# A nanobody against a TerB family protein

The target is a TerB family tellurite resistance protein from Burkholderiales.

Target sequence: MRKYPQNSPQSAARIIALTIVADGDLGQPELALLDELEVHAQLGLEREALHEVFDNFCADLLSGNRLVRSGDCPVDDYTLVELLDEIDAPALRRQVLDLCVRVAEADDHVADGESAVLVAAVAHWGLQHQMLRAVEAL

Starting nanobody, numbered sequentially: QVQLVESGGGLVQSGDSLRLSCTASGRGIRILSMGWYRQAPGKRRELVADILDDRNIFYADSVKGRFTISRDNTKDTVYLQMNSLKPEDTAVYYCNAILIRDLEDYWGKGTQVTVSS

A model of the two together, with the target as the first chain:
């Protein structure tokens, strides 16, 4: 798996792309959804830069044999943690989750894998307690 | 519209058990996490337990070893098994869910649990 700078738009883009990569289906329909949702603009990337990140990510997953067909998550736990560890800025973590949600809500055909990626990110980053604490002030 | 409905509260004696349940309903809802909070008179609402999945469960220190949270995703239902109840467990227990669509908290109306000595 290639490495990007900590908290880079490229690191964030890979996690968002993972939410739409169901059952190892790596292709243009997934890229078109990212374009439709303007994920590049949300991350401050040119559209072509996002496409390059997506293509490189798919290539790295395939060459590393990192795709998993069993269970709900499209990649193994080690790969997922490796991706999530490239992001430690709290604001960027929330932005990534919000974009993953937008992707999940827009793609009616990718139901189970989306939840696994969201659950893993929330759990790994410990964000469920922060969200719950914010609502406690109500 | 999302609704959370709690059940299973009541009046029990110290040392008794209760099981709370909460069912979330709504069109096309998908739930990230479910949990239980409680609020005793004159106190702030506090987290009791939450569950993302079987591998990601949290308990407040005051209830560890006595309470067990579980979730049935096919019914959008969370349970709280409360064993060895103490008077200090007396509170209104609120069900909570975080929905995938917006990552926001949704709340039930609460169910009273009263533990007499």
């Amino acid at each position: 798996m290639r490495k990007y700078p900590q908290n880079s738009p490229q690191s964030a883009a890979r996690i968002i792309a993972l939410t739409i990569v169901a059952d190892g289906d790596l292709g243009q329909p997934e890229l078109a959804l990212l374009d439709e949702l303007e994920v590049h603009a949300q991350l401050g990337l040119e559209r072509e830069a996002l496409h390059e990140v997506f293509d490189n990510f798919c290539a790295d997953l395939l060459s590393g044999n990192r795709l998993v067909r069993s269970g709900d998550c499209p990649v193994d736990d080690y790969t997922l943690v490796e991706l999530l560890d490239e992001i430690d800025a709290p604001a960027l973590r929330r932005q990534v989750l919000d974009l993953c949600v937008r992707v999940a809500e827009a793609d009616d055909h990718v139901a189970d894998g989306e939840s696994a990626v969201l659950v893993a990110a929330v759990a790994h980053w410990g964000l469920q307690h922060q969200m719950l604490r914010a609502v406690e002030a109500l | 519209q999302v609704q959370l409905v709690e059940s299973g509260g009541g009046l029990v004696q110290s040392g008794d058990s209760l099981r709370l349940s909460c069912t979330a309903s709504g069109r096309g809802i998908r739930i990230l996490s479910m949990g239980w909070y409680r609020q005793a008179p004159g106190k702030r609402r506090e987290l009791v337990a939450d569950i993302l999945d079987d591998r990601n469960i949290f308990y407040a220190d005051s209830v560890k070893g006595r309470f067990t949270i579980s979730r049935d995703n096919t019914k959008d239902t969370v349970y709280l098994q409360m064993n060895s109840l103490k008077p200090e467990d007396t509170a209104v227990y609120y069900c909570n869910a975080i929905l995938i669509r917006d990552l926001e908290d949704y709340w039930g109306k609460g169910t009273q649990v009263t533990v007499s000595s």

Nothing here was measured: all structures and outcomes are computed predictions.

## The CDR loops and the target's helices

Q: Binder D50 grazes target Q128, H129 and L132, F58 rests on H129, and R101 brushes V101 and E105. Does D50→Q/F58→K/R101→N improve predicted affinity?

A: No, predicted affinity drops. The mutant has no reliable pose, and the three charge changes cannot be judged separately.

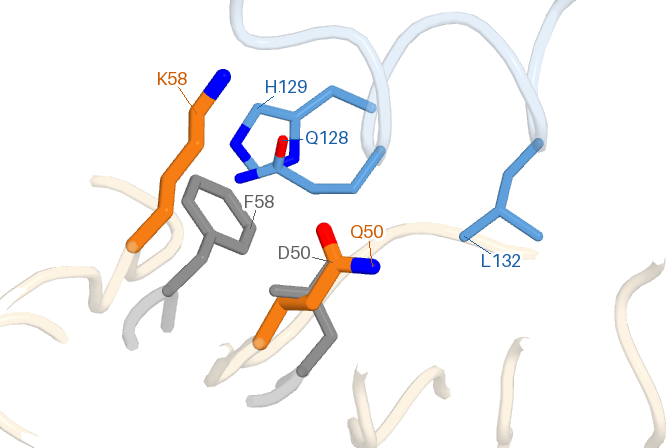
D50→Q and F58→K near target Q128, H129 and L132, with old side chains gray, new ones orange and target residues blue. Dashes in these pictures mark polar contacts in a single prediction; a bond that most other predictions lack is treated as absent in the text.

Q: Binder L32 packs against target L118, V119 and V122, and L103 against L97 and V101. Could L32→T/L103→I tighten the modelled hold?

A: No, the modelled hold is far looser, with no dependable pose. Both new side chains branch near the backbone and may fit these hydrophobic patches poorly.

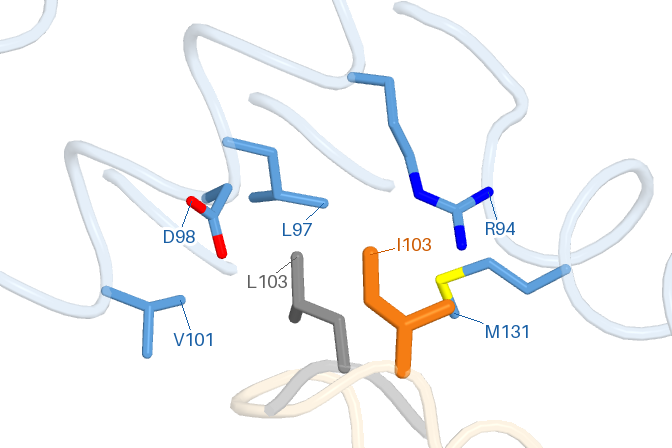
L103→I near target L97, V101 and M131.

Q: Binder S33, in CDR1, makes no lasting target contact. With S33→I alone, would predicted binding remain the same?

A: No, it is predicted to increase, so I33 is kept. It packs against target Q128, probably filling space that serine leaves empty. Binder D50 gains a hydrogen bond to Q128, although L47 leaves target L132.

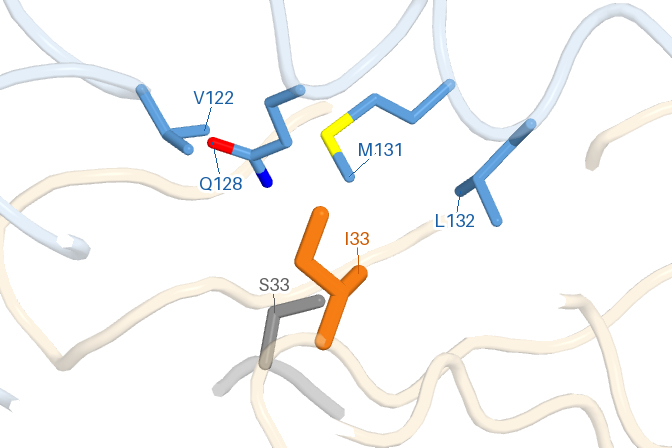
S33→I near target V122, Q128, M131 and L132.

Q: Binder D102, in CDR3, only skims target V101. Would you expect D102→G to help engagement?

A: No, it should hinder engagement here, and the pose becomes uncertain. So faint an original contact does not explain why.

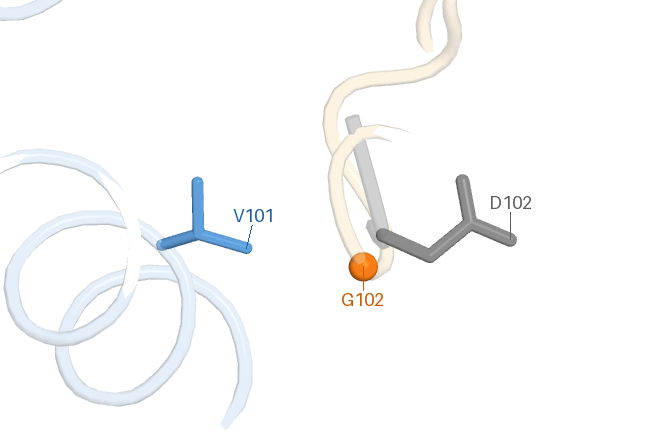
D102→G beside target V101.

Q: Binder L52 nestles against target V119, V122, A123 and Q128, while D105 grazes M131, L132 and A134. Where does L52→R/D105→E stand against the best design so far?

A: Far behind in predicted binding, without a trustworthy pose. Arginine's charge probably suits this largely nonpolar patch badly, though D105→E may contribute.

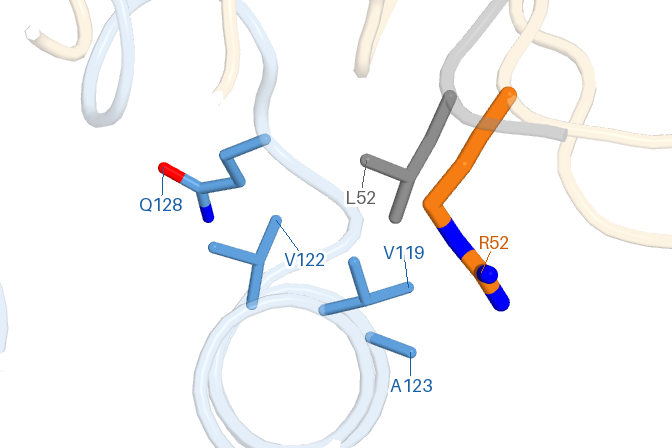
L52→R near target V119, V122, A123 and Q128.

Q: Binder G28, in CDR1, has no persistent target contact. Does G28→N improve predicted affinity?

A: No, predicted affinity is steady, and G28 stays. Asparagine finds no regular partner either, suggesting a position outside the interface.

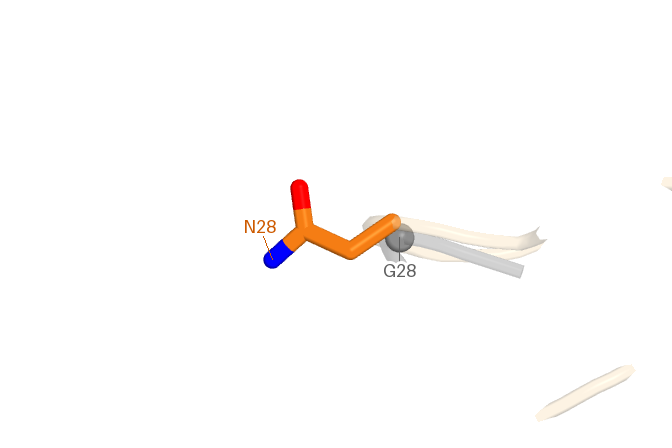
G28→N, with no target residue close enough to draw.

## The target surface from V119 to L132

Q: Binder F58, in CDR2, lies against target H129, and N96, in CDR3, brushes L132. Could F58→H/N96→V tighten the modelled hold?

A: Yes, the modelled hold is tighter, and both are carried forward. H58 hydrogen-bonds to target Q128, while V96 and framework L47 pack against L132. Each substitution plausibly matches its partner, polar with polar and nonpolar with nonpolar, but this mutant cannot divide the credit.

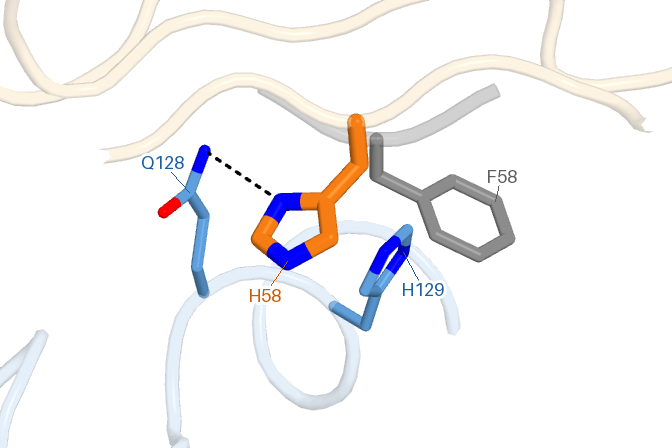
F58→H near target Q128 and H129.

Q: Binder L52 covers target V119, V122, A123 and Q128. With L52→V alone, would predicted binding remain the same?

A: No, it is predicted to fall sharply. Valine keeps V119 and Q128 but misses V122 and A123, and binder D50 and N56 lose their hydrogen bonds to Q128. Leucine's extra reach apparently seats CDR2.

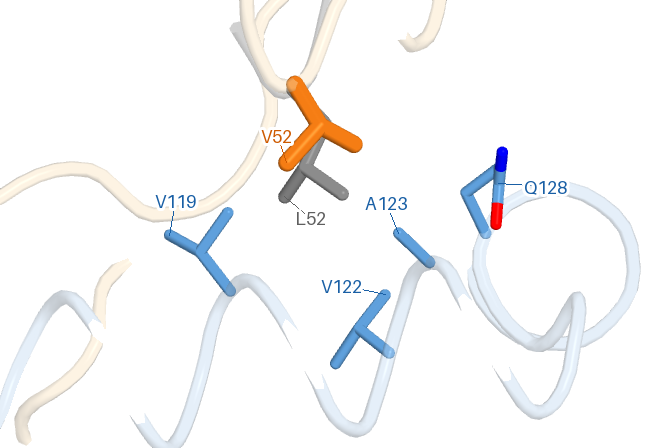
L52→V near target V119, V122, A123 and Q128.

Q: Binder L32 contacts target V119, L52 spans V119, V122, A123 and Q128, and I98 meets L132. Would you expect L32→F/L52→V/I98→V to help engagement?

A: No, it should hinder engagement greatly, and no convincing pose emerges. L52→V is damaging by itself, so the other two cannot be judged.

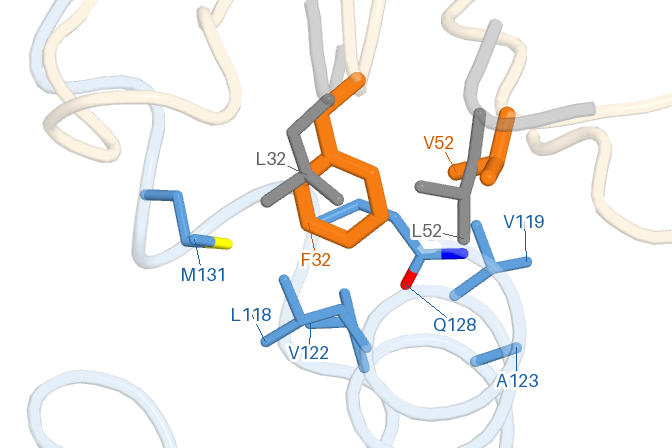
L32→F and L52→V near target L118, V119, V122 and Q128.

Q: Binder R30 forms salt bridges with target E105 and E114 and a hydrogen bond with S115, while I98 packs against L132. Where does R30→Y/I98→M stand against the best design so far?

A: Far behind in predicted binding. Y30 lies against target V101, and M98 moves to L127 and M131. Losing a positive charge beside acidic residues could be costly, as could the altered packing.

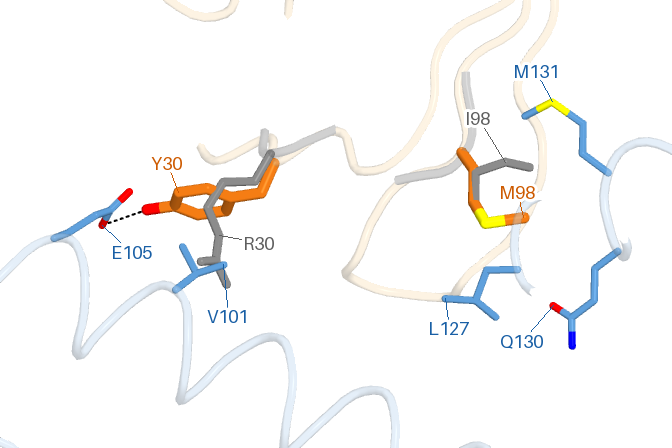
R30→Y and I98→M near target V101, E105, L127 and M131, with the old binder laid onto the new pose.

## Around target V135, V101 and M131

Q: Binder D105, in CDR3, presses against target V135. Does D105→S improve predicted affinity?

A: Yes, predicted affinity improves, and S105 is kept. Serine only grazes V135, so added contact is not the explanation. Removing a charge beside a hydrophobic side chain may be.

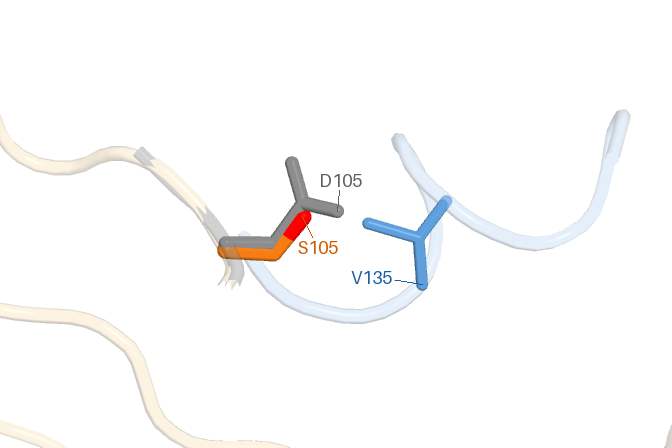
D105→S beside target V135.

Q: Binder D102 still just brushes target V101. Could D102→G tighten the modelled hold of the best design so far?

A: No, the modelled hold stays similar, and D102 remains. The G102 backbone hydrogen-bonds to target E105, but binder R30 loses a hydrogen bond to A111. This substitution scored worse earlier, so its effect seems to depend on the surrounding sequence.

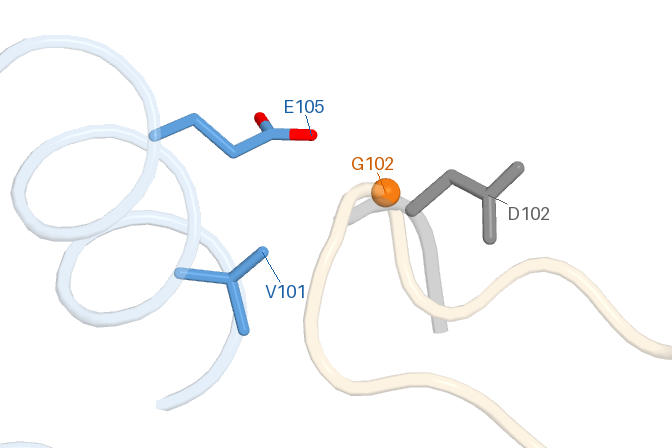
D102→G near target V101 and E105.

Q: Binder I33 sits against target Q128, M131 and L132. With I33→P alone, would predicted binding remain the same?

A: No, it is predicted to decrease. Proline retains Q128 and L132 but loses M131. Like serine, it probably fills this space less well than isoleucine, and it also constrains the backbone.

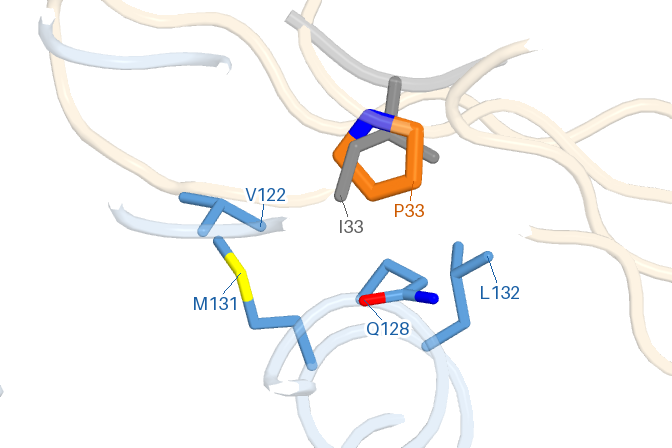
I33→P near target Q128, M131 and L132.

## The target loop around D112

Q: Binder R30 now hydrogen-bonds to the backbone of target A111. Would you expect R30→K to help engagement?

A: No, predicted engagement seems unaffected, and R30 stays. Lysine forms a salt bridge with target D112, suggesting that either positive side chain suits this acidic region.

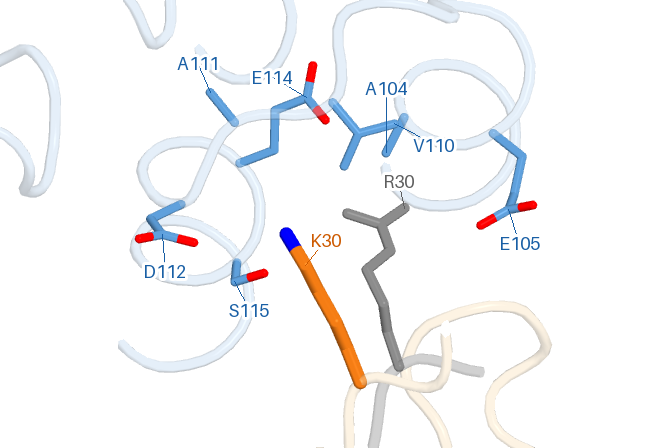
R30→K near target E105, A111 and D112.

Q: Binder G28 has no regular partner, and R30 bonds to the target A111 backbone. Where does G28→N/R30→K stand against the best design so far?

A: Level in predicted binding, so neither is adopted. N28 skims target E105, and K30 lightly touches V110, A111, D112 and S115. Each substitution is also neutral alone.

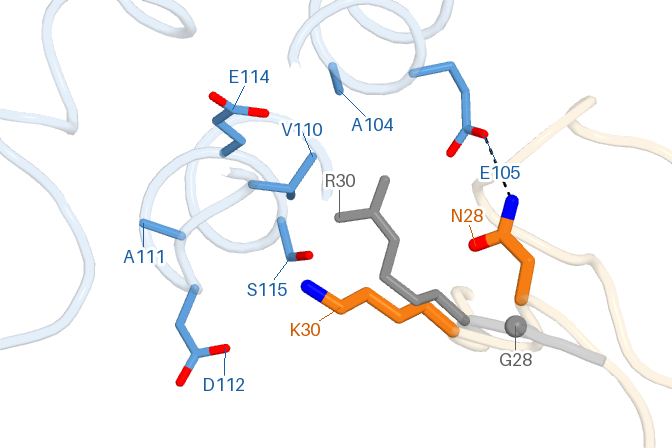
R30→K and G28→N near target E105, V110, D112 and S115.

Q: Binder V96 packs against target L132, and D102 grazes V101. Does V96→N/D102→G improve predicted affinity?

A: No, predicted affinity drops. G102 again bonds to target E105, but N96 only brushes V135, and both it and binder I98 are off L132. Since D102→G alone is neutral in this design, losing valine's hydrophobic packing is the likelier cause.

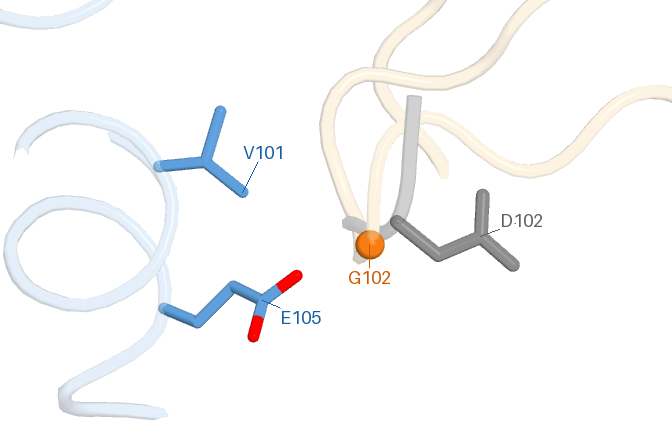
D102→G near target V101 and E105.

Q: Binder R30 bonds to the target A111 backbone, M34 in CDR1 makes no lasting contact, and D102 skims V101. Could R30→K/M34→W/D102→G tighten the modelled hold?

A: Yes, the modelled hold is tighter, and all three are kept. K30 forms a salt bridge with target D112 and meets V110 through packing and a backbone hydrogen bond. G102 bonds to target E105, and binder I100 gains V110. W34 has no steady target contact and might shape the loops from within. It is never tested alone, and the other two are individually neutral in this design, so the gain belongs to the combination.

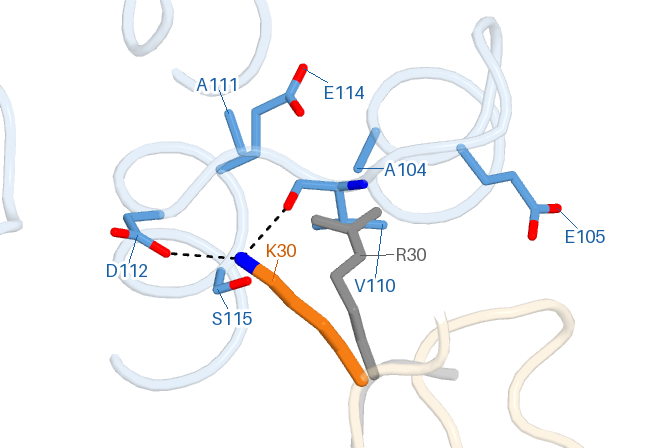
R30→K near target V110, A111 and D112.

## CDR2 beside target Q128

Q: Binder N56 makes a backbone hydrogen bond to target Q128. With N56→L alone, would predicted binding remain the same?

A: No, it is predicted to decrease, so N56 stays. Leucine only grazes Q128, and the bond disappears. Asparagine may favor the loop shape that positions this backbone.

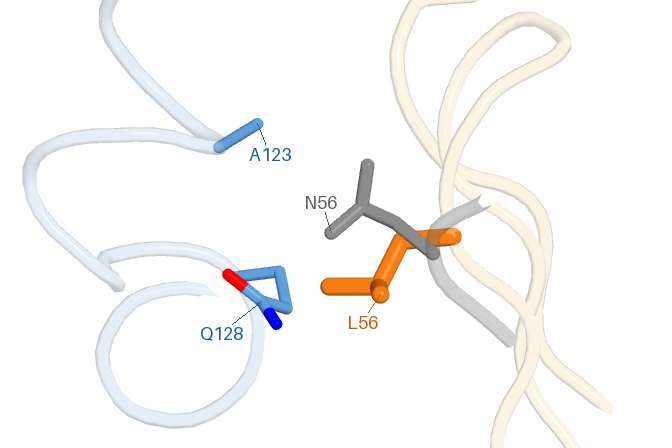
N56→L near target A123 and Q128.

## What this target wants

The best design overall carries R30→K/S33→I/M34→W/F58→H/N96→V/D102→G/D105→S. It has a confidently modelled interface and is predicted to bind far better than the starting nanobody.

Final sequence: QVQLVESGGGLVQSGDSLRLSCTASGRGIKILIWGWYRQAPGKRRELVADILDDRNIHYADSVKGRFTISRDNTKDTVYLQMNSLKPEDTAVYYCVAILIRGLESYWGKGTQVTVSS

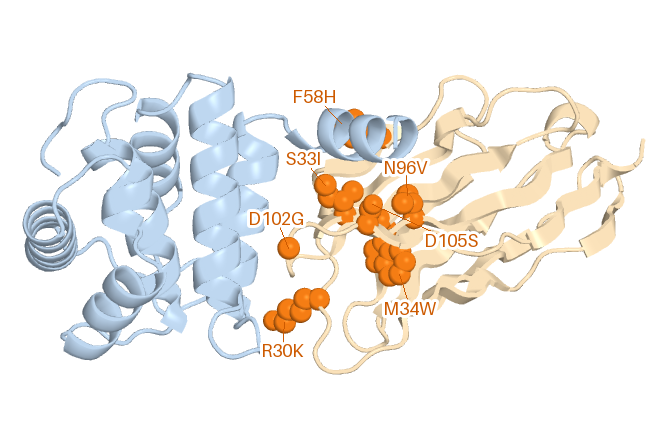
The final complex, with the target pale blue, the binder pale orange and side chains that differ from the start as orange spheres.

The predictions favor well-fitted aliphatic side chains against the target's helices. Binder L52 covers target V119, V122 and A123, and I33 meets Q128, M131 and L132. Binder L32, I98, I100 and L103 extend this hydrophobic surface, and valine appears preferable to asparagine at 96. Framework residues take part too, with Y37 at target E136 and W107 at V135.

Polar contacts complete the modelled interface. Binder D50 and the N56 backbone hydrogen-bond to target Q128. Along the acidic edge, binder K30 pairs with target D112, R101 with D108, and the G102 backbone with E105. Either lysine or arginine serves at binder position 30, and small, uncharged serine is favored over aspartate at 105.

The predictions argue against shortening binder L52, putting proline at 33 or putting leucine at 56. Less certainly, because these substitutions come with others, they discourage a charge at 52, loss of the positive charge at 30, and replacement of L32 or L103.